The target was a porin family protein from Oceanicaulis, and the sequence used may represent a single domain of it.

Target sequence: MQKTILLSTAAALLIAGGASAQDSKWHLGAGYTYFDASDVELDVINIRGGYDITEYFGVEGELLVGLEDEDLTIAGVSGDVGLDYGLGVFAKAQYPLAEQVSVYGRLGYAYHEIDASFAGAQFEDSSDAFAFGGGLEWTVSGPNAVRLDYTRYEYEGDGDADAFSIGYVRRF

The site combined a largely hydrophobic β-sheet surface, its adjoining loops and the target's N-terminal helix. The binder was a 64-residue miniprotein with two helices.

Starting binder: NNHNDTPEQKERKRERLIELLIQLFLSLVEAMDEAQETGDMPKGLKKMDQLITDHLEQVQEVKQ

Backbone model:
């Protein structure tokens, strides 16, 4: 992967987003996701960035990074499976329940890169998924909030996953 | 993930990845703060570049 191209693209996006952030509509988040896919449970880090188009509606991007593969044994044969990374984009709707508490829903599309090995053979596969879910956000102090949410990923083909996340959000 | 990693290598890789992601997140927050104050993000960009460079060097050293 070429560092120069990646850094230049990221810089352009951040500069554009930073100029827009003077309207106080942007947020960044990071947290932990418990990713449950077909009897495989994975520890995942989430990174999110979003923009509120209105008080009630916005968009949010999501990066998932898998921390560890889970070992499997089927009929005496050993293997493992894990998430390399995931990318997602969501429409997000939110509504205040109280002064410091909001409920939100997300609907979007994701691309997950999955790795596996079984019987000495290695696989790397990617899957597109329809994704939807919801959660709660507590504004703790000023621009700082905490989230708890659930997301369902329905992959092209037969697979699905349930993701339970807790995270920190910084508003700008 | 590398399926040939030993348990010790997997734990070390996990620790580096967590540290990288935390530091990148903090750098992103700093970059947004810079952009709001000045309209540019030279400090945030430099920090992100160094974090990525350091991570790539660590990956290369492990493969020796």
């Amino acid at each position: 992967m070429q560092k120069t191209i990646l850094l230049s693209t990221a810089a352009a996006l951040l500069i554009a987003g930073g100029a827009s952030a003077q309207d106080s509509k942007w947020h960044l988040g990071a947290g932990y996701t418990y990713f449950d896919a077909s009897d495989v449970e994975l520890d995942v880090i989430n990174i999110r960035g979003g923009y509120d188009i209105t008080e009630y509606f916005g968009v949010e991007g999501e990066l998932l990074v898998g921390l560890e593969d889970e070992d499997l044994t089927i009929a005496g044969v050993s293997g493992d499976v894990g998430l390399d990374y995931g990318l997602g984009v969501f429409a997000k709707a939110q509504y205040p329940l109280a002064e410091q508490v909001s409920v939100y829903g997300r609907l979007g599309y994701a691309y997950h890169e999955i790795d596996a090995s079984f019987a000495g053979a290695q696989f790397e596969d990617s899957s597109d998924a329809f994704a939807f879910g919801g959660g709660l956000e507590w504004t703790v102090s000023g621009p700082n909030a905490v989230r708890l949410d659930y997301t369902r990923y329905e992959y092209e083909g037969d697979g699905d996953a349930d993701a339970f996340s807790i995270g920190y959000v910084r508003r700008f | 993930n590398n399926h040939n990693d030993t348990p010790e290598q997997k734990e070390r890789k996990r620790e580096r990845l967590i540290e990288l992601l935390i530091q990148l997140f903090l750098s992103l927050v700093e970059a947004m703060d810079e952009a709001q104050e000045t309209g540019d993000m030279p400090k945030g960009l430099k920090k992100m570049d160094q974090l990525i460079t350091d991570h790539l060097e660590q990956v290369q050293e492990v493969k020796q």

In the starting model, binder helix 1 lay across the sheet, reaching from target Leu67 and Glu68 at one end to target Arg170 and Phe172 at the other. Helix 2 ran beside the target's N-terminal helix. All structures and outcomes were computed, and nothing was measured in the laboratory. Each mutant was made from, and compared with, the best design so far, called the reference. Edits always refer to binder residues.

## Mutant 1: positions 40 and 52

Asp40→Glu with Ile52→Leu ranked worse than the starting design. Asp40, in the loop between the helices, had only grazed target Ile15, while Ile52 in helix 2 had rested against target Lys3. Both edits preserved chemical character, yet the mutant could not be placed reliably on the target. These modest contacts offered no clear explanation.

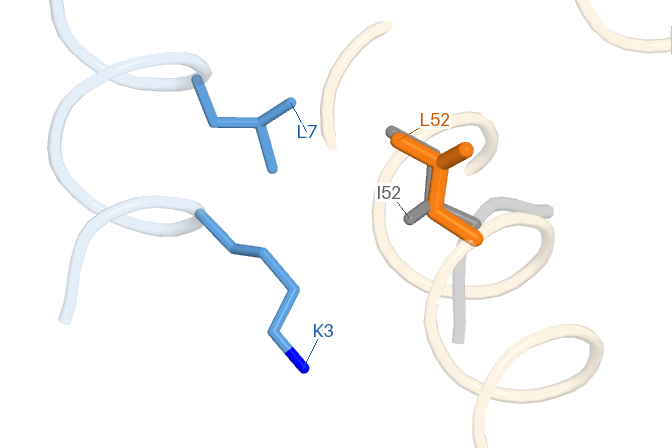
Ile52→Leu is shown with target Lys3 and Leu7, with the old side chain gray, the new one orange and target residues blue, as in all close-ups. Only one of the repeated predictions is pictured each time, with dashes for its possible hydrogen bonds; the description keeps to bonds found in a majority of the models.

## Mutant 2: positions 17 and 25

Predicted affinity fell with Leu17→Ser and Phe25→Ile, both in helix 1. Leu17 had covered target Val65 and Leu67, and Phe25 had lain over target Leu28, Gly29, Ala30 and Tyr168. No dependable binding mode emerged. Serine is small and polar, and isoleucine lacks a broad ring, so either edit may have cost hydrophobic packing.

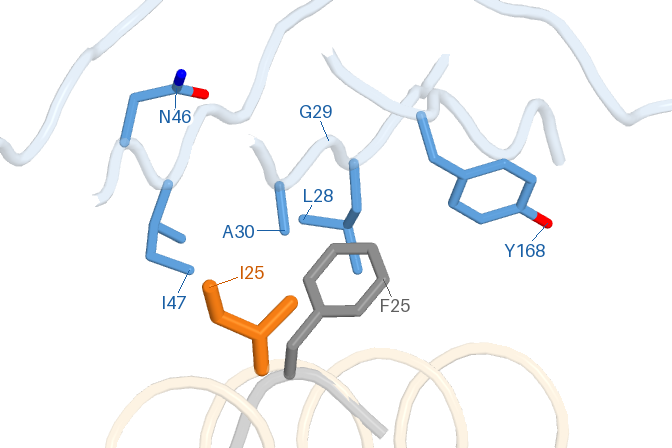
Phe25→Ile is overlaid on the earlier pose, with target Leu28, Gly29, Ala30 and Tyr168.

## Mutant 3: position 36

Gln36→Pro was computed to be unfavorable. Gln36, late in helix 1, had leaned on target Phe172, whereas the mutant's placement was uncertain. Proline lacks the backbone amide hydrogen used in helical hydrogen bonds, so it may have distorted this end of the helix.

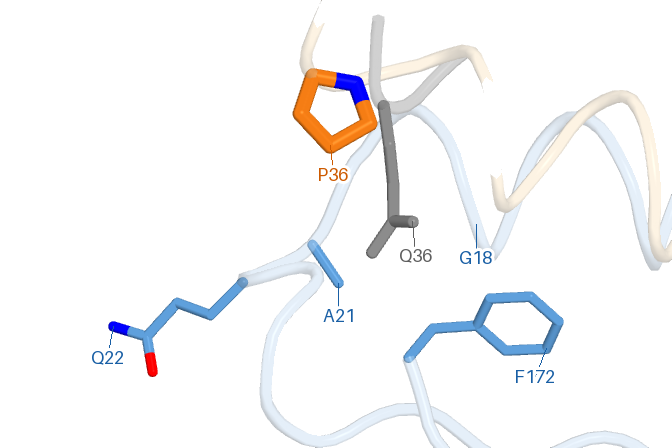
Gln36→Pro is shown with target Gly18, Ala21, Gln22 and Phe172.

## Mutant 4: positions 45 and 53

The helix 2 edits Leu45→Val and Thr53→Arg had a negative predicted effect. Leu45 had touched target Ala11, and Thr53 had formed a hydrogen bond with target Lys3. The new complex was too uncertain to interpret, but valine's shorter reach or a positive charge near that lysine could have been responsible.

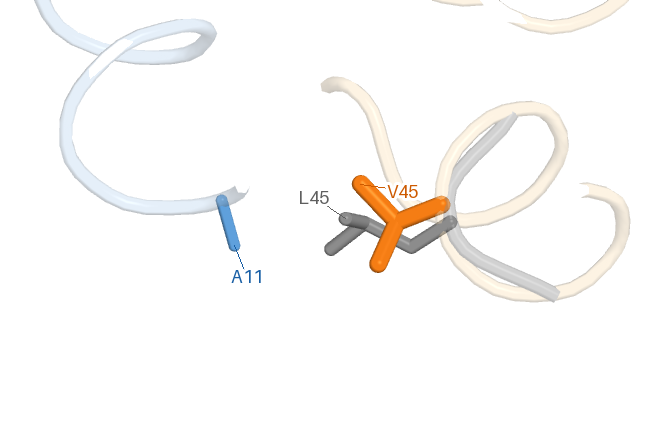
Leu45→Val is overlaid on the earlier pose, beside target Ala11.

## Mutant 5: positions 32 and 52

Met32→Arg with Ile52→Leu ranked worse. Met32 in helix 1 had nestled against target Trp26 and Phe172, and Ile52 against target Lys3. The mutant found no convincing arrangement. A charged group may have suited the aromatic patch less well than flexible, nonpolar methionine, although the two edits could not be separated.

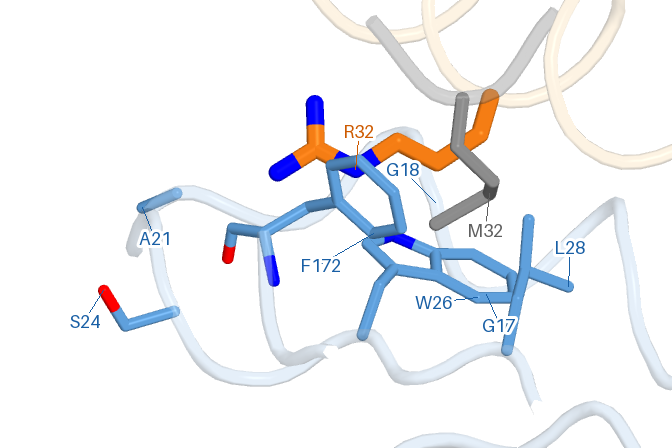
Met32→Arg is shown with target Trp26, Leu28 and Phe172.

## Mutant 6: positions 32 and 33

Together, Met32→Gln and Asp33→Glu were predicted to be harmful. Next to Met32 and its aromatic partners, Asp33 had formed a salt bridge with target Arg170. Glutamine added polarity at a hydrophobic contact, while glutamate kept the charge on a longer side chain. Either could have disturbed the fit, but the new contacts could not be established.

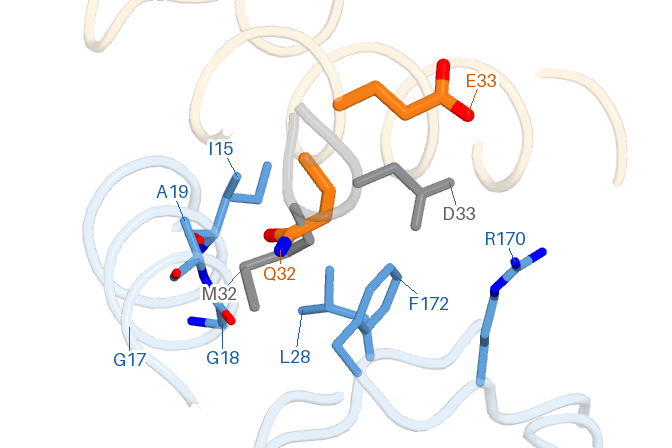
Met32→Gln and Asp33→Glu are shown with target Leu28, Arg170 and Phe172.

## Mutant 7: position 35

Ala35→Ser lowered predicted affinity. Ala35 in helix 1 had made only glancing contact with target Gly18 and Gln22, which hardly explained why the mutant lacked a reliable placement. Serine's weaker preference for helices was one possible cause. The starting design remained the reference.

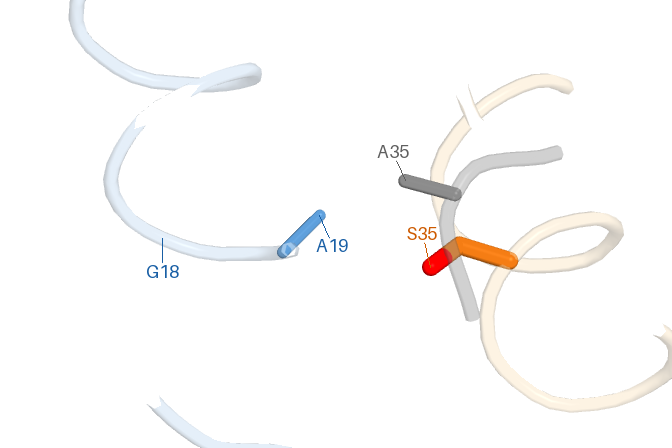
Ala35→Ser is shown with target Gly18 and Ala19.

## Mutant 8: positions 1 and 35

Asn1→Ser with Ala35→Tyr ranked better, and this mutant became the reference. At the binder's N-terminus, Asn1 had touched and hydrogen-bonded to target Asp69, while Ala35 had sat at the edge of the interface. Neither new residue held a consistent target contact, so the contacts did not explain the gain, and neither edit could be credited alone.

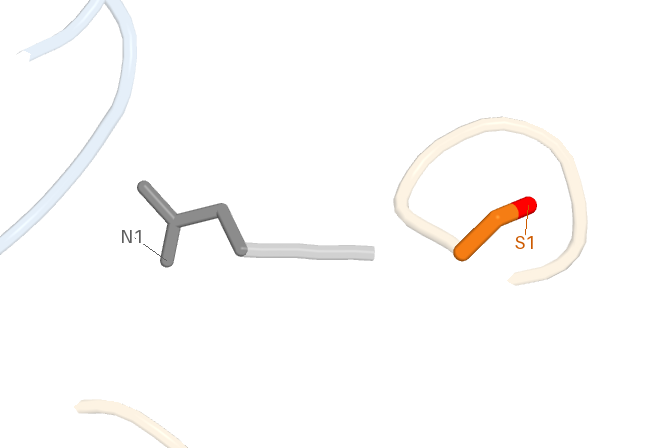
Asn1→Ser is shown with the old binder overlaid on the new pose and no target residue near enough to draw.

## Mutant 9: positions 25 and 32

With Phe25→Tyr and Met32→Glu, predicted affinity fell sharply. Phe25 had covered the sheet around target Gly29, and Met32 had met target Trp26 and Phe172. No trustworthy complex was obtained. Both edits brought polar groups to largely nonpolar surfaces, where burying a hydroxyl or a carboxylate was probably costly.

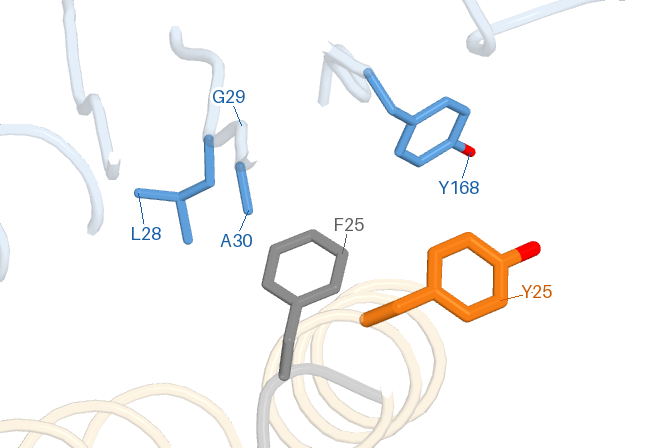
Phe25→Tyr is shown with target Leu28, Gly29, Ala30 and Tyr168.

## Mutant 10: position 25

Phe25→Leu ranked far worse. This single edit left the binder without a well-defined placement, showing that hydrophobicity alone was insufficient here. Because glycine has no side chain, target Gly29 presumably left a shallow hollow beside target Leu28, Ala30 and Tyr168, which a flat phenyl ring filled better than branched leucine.

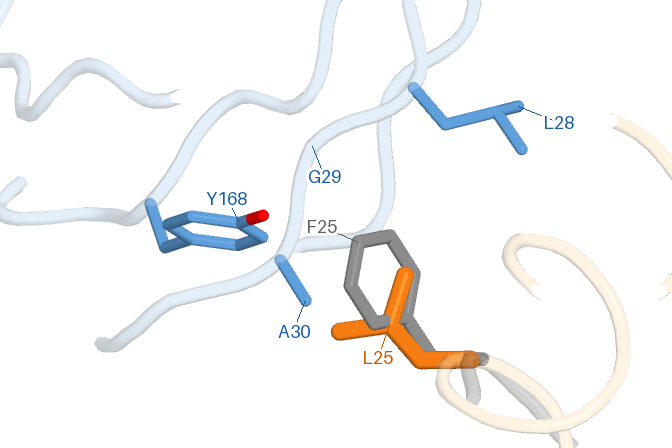
Phe25→Leu is overlaid on the earlier pose, with target Leu28, Gly29, Ala30 and Tyr168.

## Mutant 11: positions 18 and 25

Ile18→Phe with Phe25→Tyr was computed to be strongly unfavorable. Ile18 in helix 1 had rested on target Leu67, where a bulkier ring may have fitted poorly. Tyrosine again added a hydroxyl to the ring that had covered target Gly29. Both Tyr25 mutants lacked a reliable binding mode, which cast suspicion on that edit without isolating it.

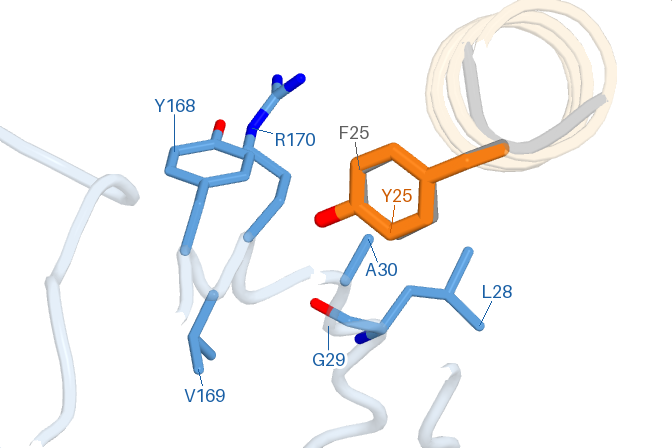
Phe25→Tyr is overlaid on the earlier pose, with target Leu28 to Ala30 and Tyr168 to Arg170.

## Mutant 12: positions 53 and 55

The predicted effect of Thr53→Ile and His55→Lys was positive, and both were carried forward. Neither helix 2 position had a lasting target contact before or after, Thr53 having already lost its original hydrogen bond.

The binder shifted, however. Its Arg14 gained contact with target Asp43, its Leu24 met target Ile47, and its Lys63 hydrogen-bonded to the backbone of target Gly66, while its Leu17 left target Val65. The benefit therefore appeared to be indirect.

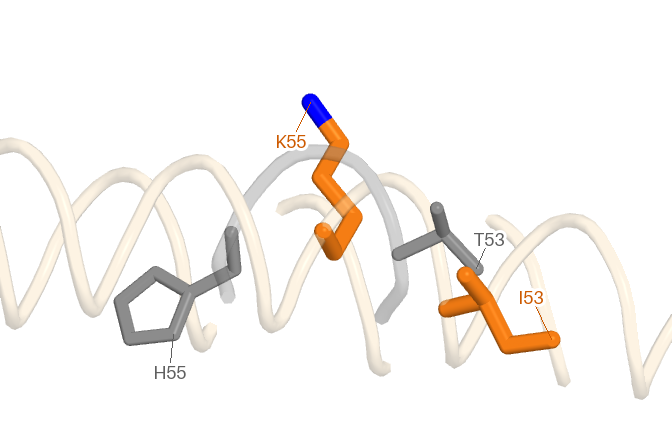
Thr53→Ile and His55→Lys are shown with the old binder overlaid on the new pose and no target residue near enough to draw.

## Mutant 13: positions 2 and 17

Asn2→Tyr with Leu17→Tyr ranked far worse than the new reference. Asn2, in the N-terminal loop, had only brushed target Asp69, whereas Leu17 had lain against target Leu67. Crowding at that leucine pair was a plausible cause, but the uncertain model could not confirm it or exclude a role for Tyr2.

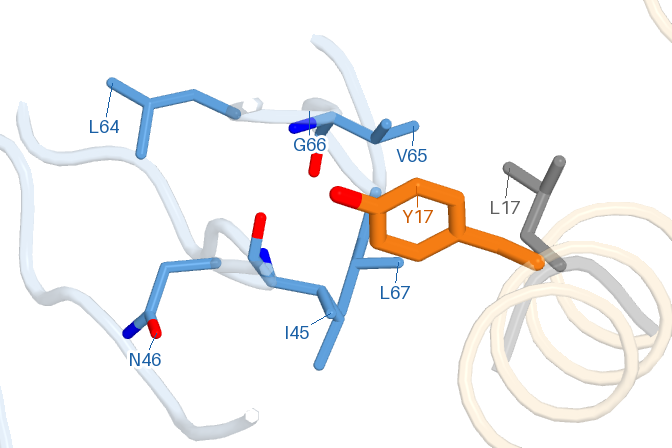
Leu17→Tyr is overlaid on the earlier pose, with target Ile45, Val65 and Leu67.

## Mutant 14: positions 21 and 28

Predicted affinity dropped steeply with Leu21→Val and Leu28→Tyr in helix 1. Binder Leu21 had reached into a cluster of target Ile45, Ile47 and Val65, while binder Leu28 had lightly touched the target's own Leu28. The mutant could not be positioned with confidence. Valine may have been too short for the cluster, or tyrosine too large for its place.

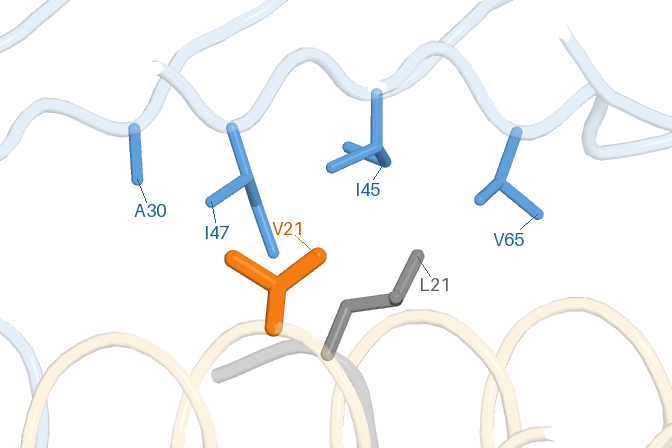
Leu21→Val is overlaid on the earlier pose, with target Ala30, Ile45, Ile47 and Val65.

## Mutant 15: positions 14 and 32

Arg14→Ile with Met32→Leu was predicted to be very harmful. Arg14, early in helix 1, had lain along target Leu67 and formed salt bridges with target Asp43 and Glu68. Met32 had fitted among target Trp26, Leu28 and Phe172. Isoleucine could not supply those bridges, and leucine may have adapted less readily than methionine, although no reliable complex was available to check.

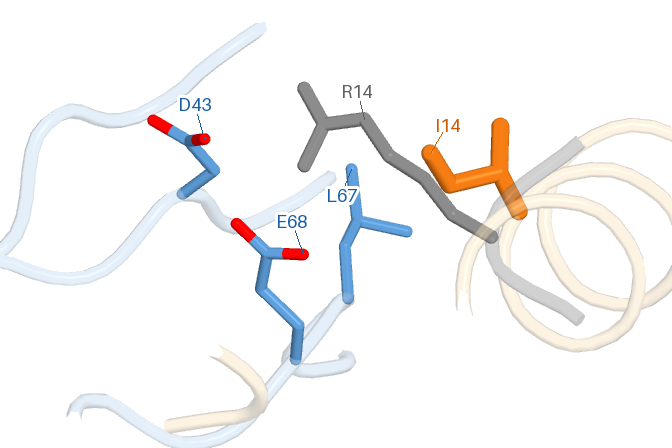
Arg14→Ile is overlaid on the earlier pose, with target Asp43, Leu67 and Glu68.

## Mutant 16: position 1

Ser1→Arg ranked worse. In the reference, Ser1 had made a backbone hydrogen bond to target Asp115, and arginine replaced this with salt bridges to target Asp69 and Asp115. Elsewhere, binder Leu17 regained target Val65, but binder Leu21 lost target Ile47. The new charge pairs may have been worth too little to offset the altered central packing.

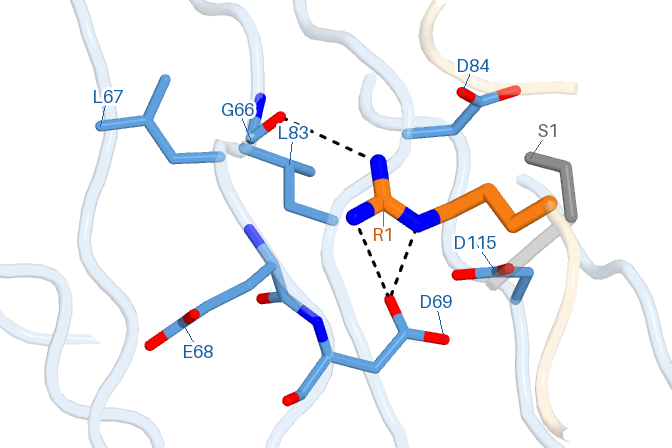
Ser1→Arg is shown with target Asp69, Asp84 and Asp115, with the old binder overlaid on the new pose.

## Mutant 17: position 36

Predicted affinity rose with Gln36→Leu, which entered the reference. Both side chains lay against target Phe172, but nonpolar leucine probably suited the aromatic ring better and, unlike proline, was well suited to a helix. Binder Asp33 also gained contact with that ring, while binder Lys63 lost its packing against target Asp84.

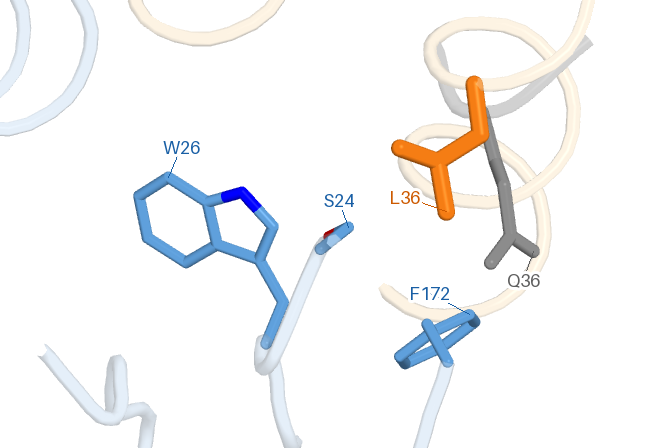
Gln36→Leu is shown with target Ser24, Trp26 and Phe172, with the old binder overlaid on the new pose.

## Mutant 18: position 60

Gln60→Lys was computed to be favorable and was retained. Gln60 in helix 2 had lacked a regular partner. The new lysine lay near the similarly charged target Lys3, and binder Arg14 lost its salt bridge to target Glu68. Neither change accounted for the improvement.

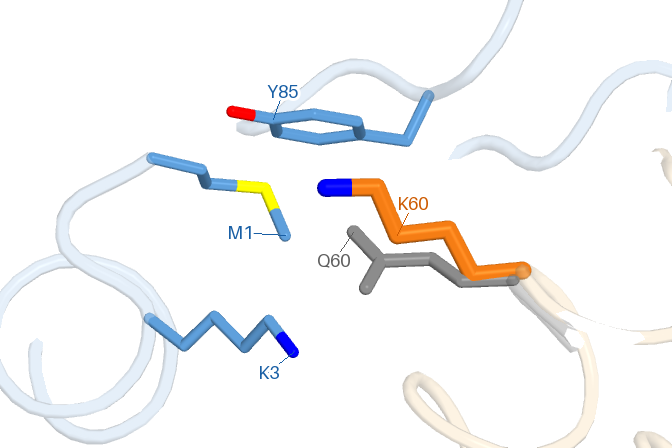
Gln60→Lys is shown with target Met1, Lys3 and Tyr85.

## Mutant 19: positions 49 and 52

Asp49→Gly with Ile52→Val ranked better, and both helix 2 edits were kept. Asp49 had touched and hydrogen-bonded to target Ser8, whereas glycine had no persistent partner. Position 52 exchanged a faint contact with target Leu7 for one with target Leu63.

Meanwhile, binder Glu15 gained a salt bridge to target Lys3, and binder Ile22 and Gln23 met target Leu6. The smaller side chains may together have let the target's N-terminal helix settle against helix 1.

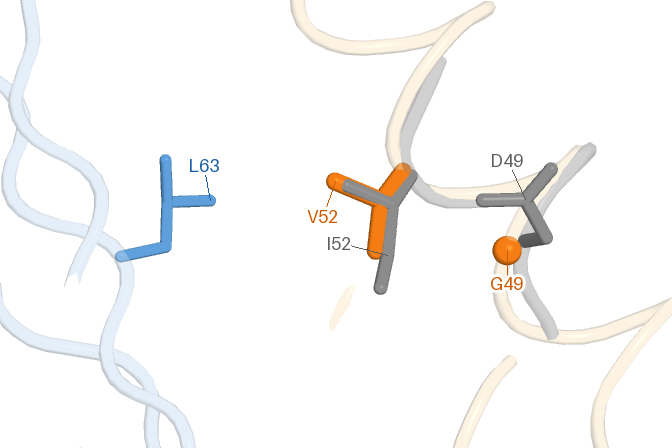
Asp49→Gly and Ile52→Val are shown with target Leu63, with the old binder overlaid on the new pose.

## The final design

Mutant 19 was the best design overall. It ranked far better than the start and had a confidently predicted interface. It carried Asn1→Ser, Ala35→Tyr, Gln36→Leu, Asp49→Gly, Ile52→Val, Thr53→Ile, His55→Lys and Gln60→Lys.

Final binder: SNHNDTPEQKERKRERLIELLIQLFLSLVEAMDEYLETGDMPKGLKKMGQLVIDKLEQVKEVKQ

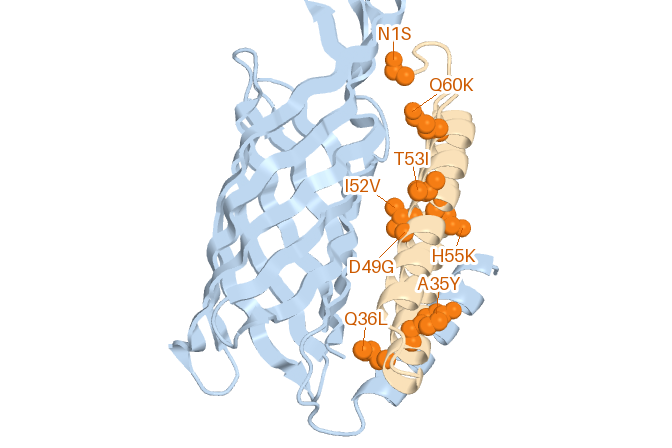
The whole final complex is shown with the target pale blue, the binder pale orange and side chains that differ from the start as orange spheres.

## What the predictions favored

The predictions favored a hydrophobic stripe along binder helix 1. Its best-supported requirement was phenylalanine at position 25, over target Gly29. On one side, aliphatic Leu17, Ile18 and Leu21 covered target Leu67, Val65 and Ile45. On the other, flexible Met32 and nonpolar Leu36 met the patch formed by target Trp26 and Phe172. Complementary charges flanked the stripe, with binder Arg14 facing target Asp43 and binder Asp33 facing target Arg170. Among these positions, only 25 and 36 were tested singly.

At the periphery, serine was preferred to arginine at binder position 1. Helix 2 accepted several edits, and in the final model its Leu56 and Val59 added hydrophobic contacts with the sheet, while its Lys60 lay on target Tyr85 and paired with target Glu113.

The predictions argued against replacing Phe25 or placing serine at position 35 or proline at 36. Less directly, they disfavored polar or charged residues at position 32, changes in side-chain size at 17, 18 and 21, and loss of the positive charge at 14.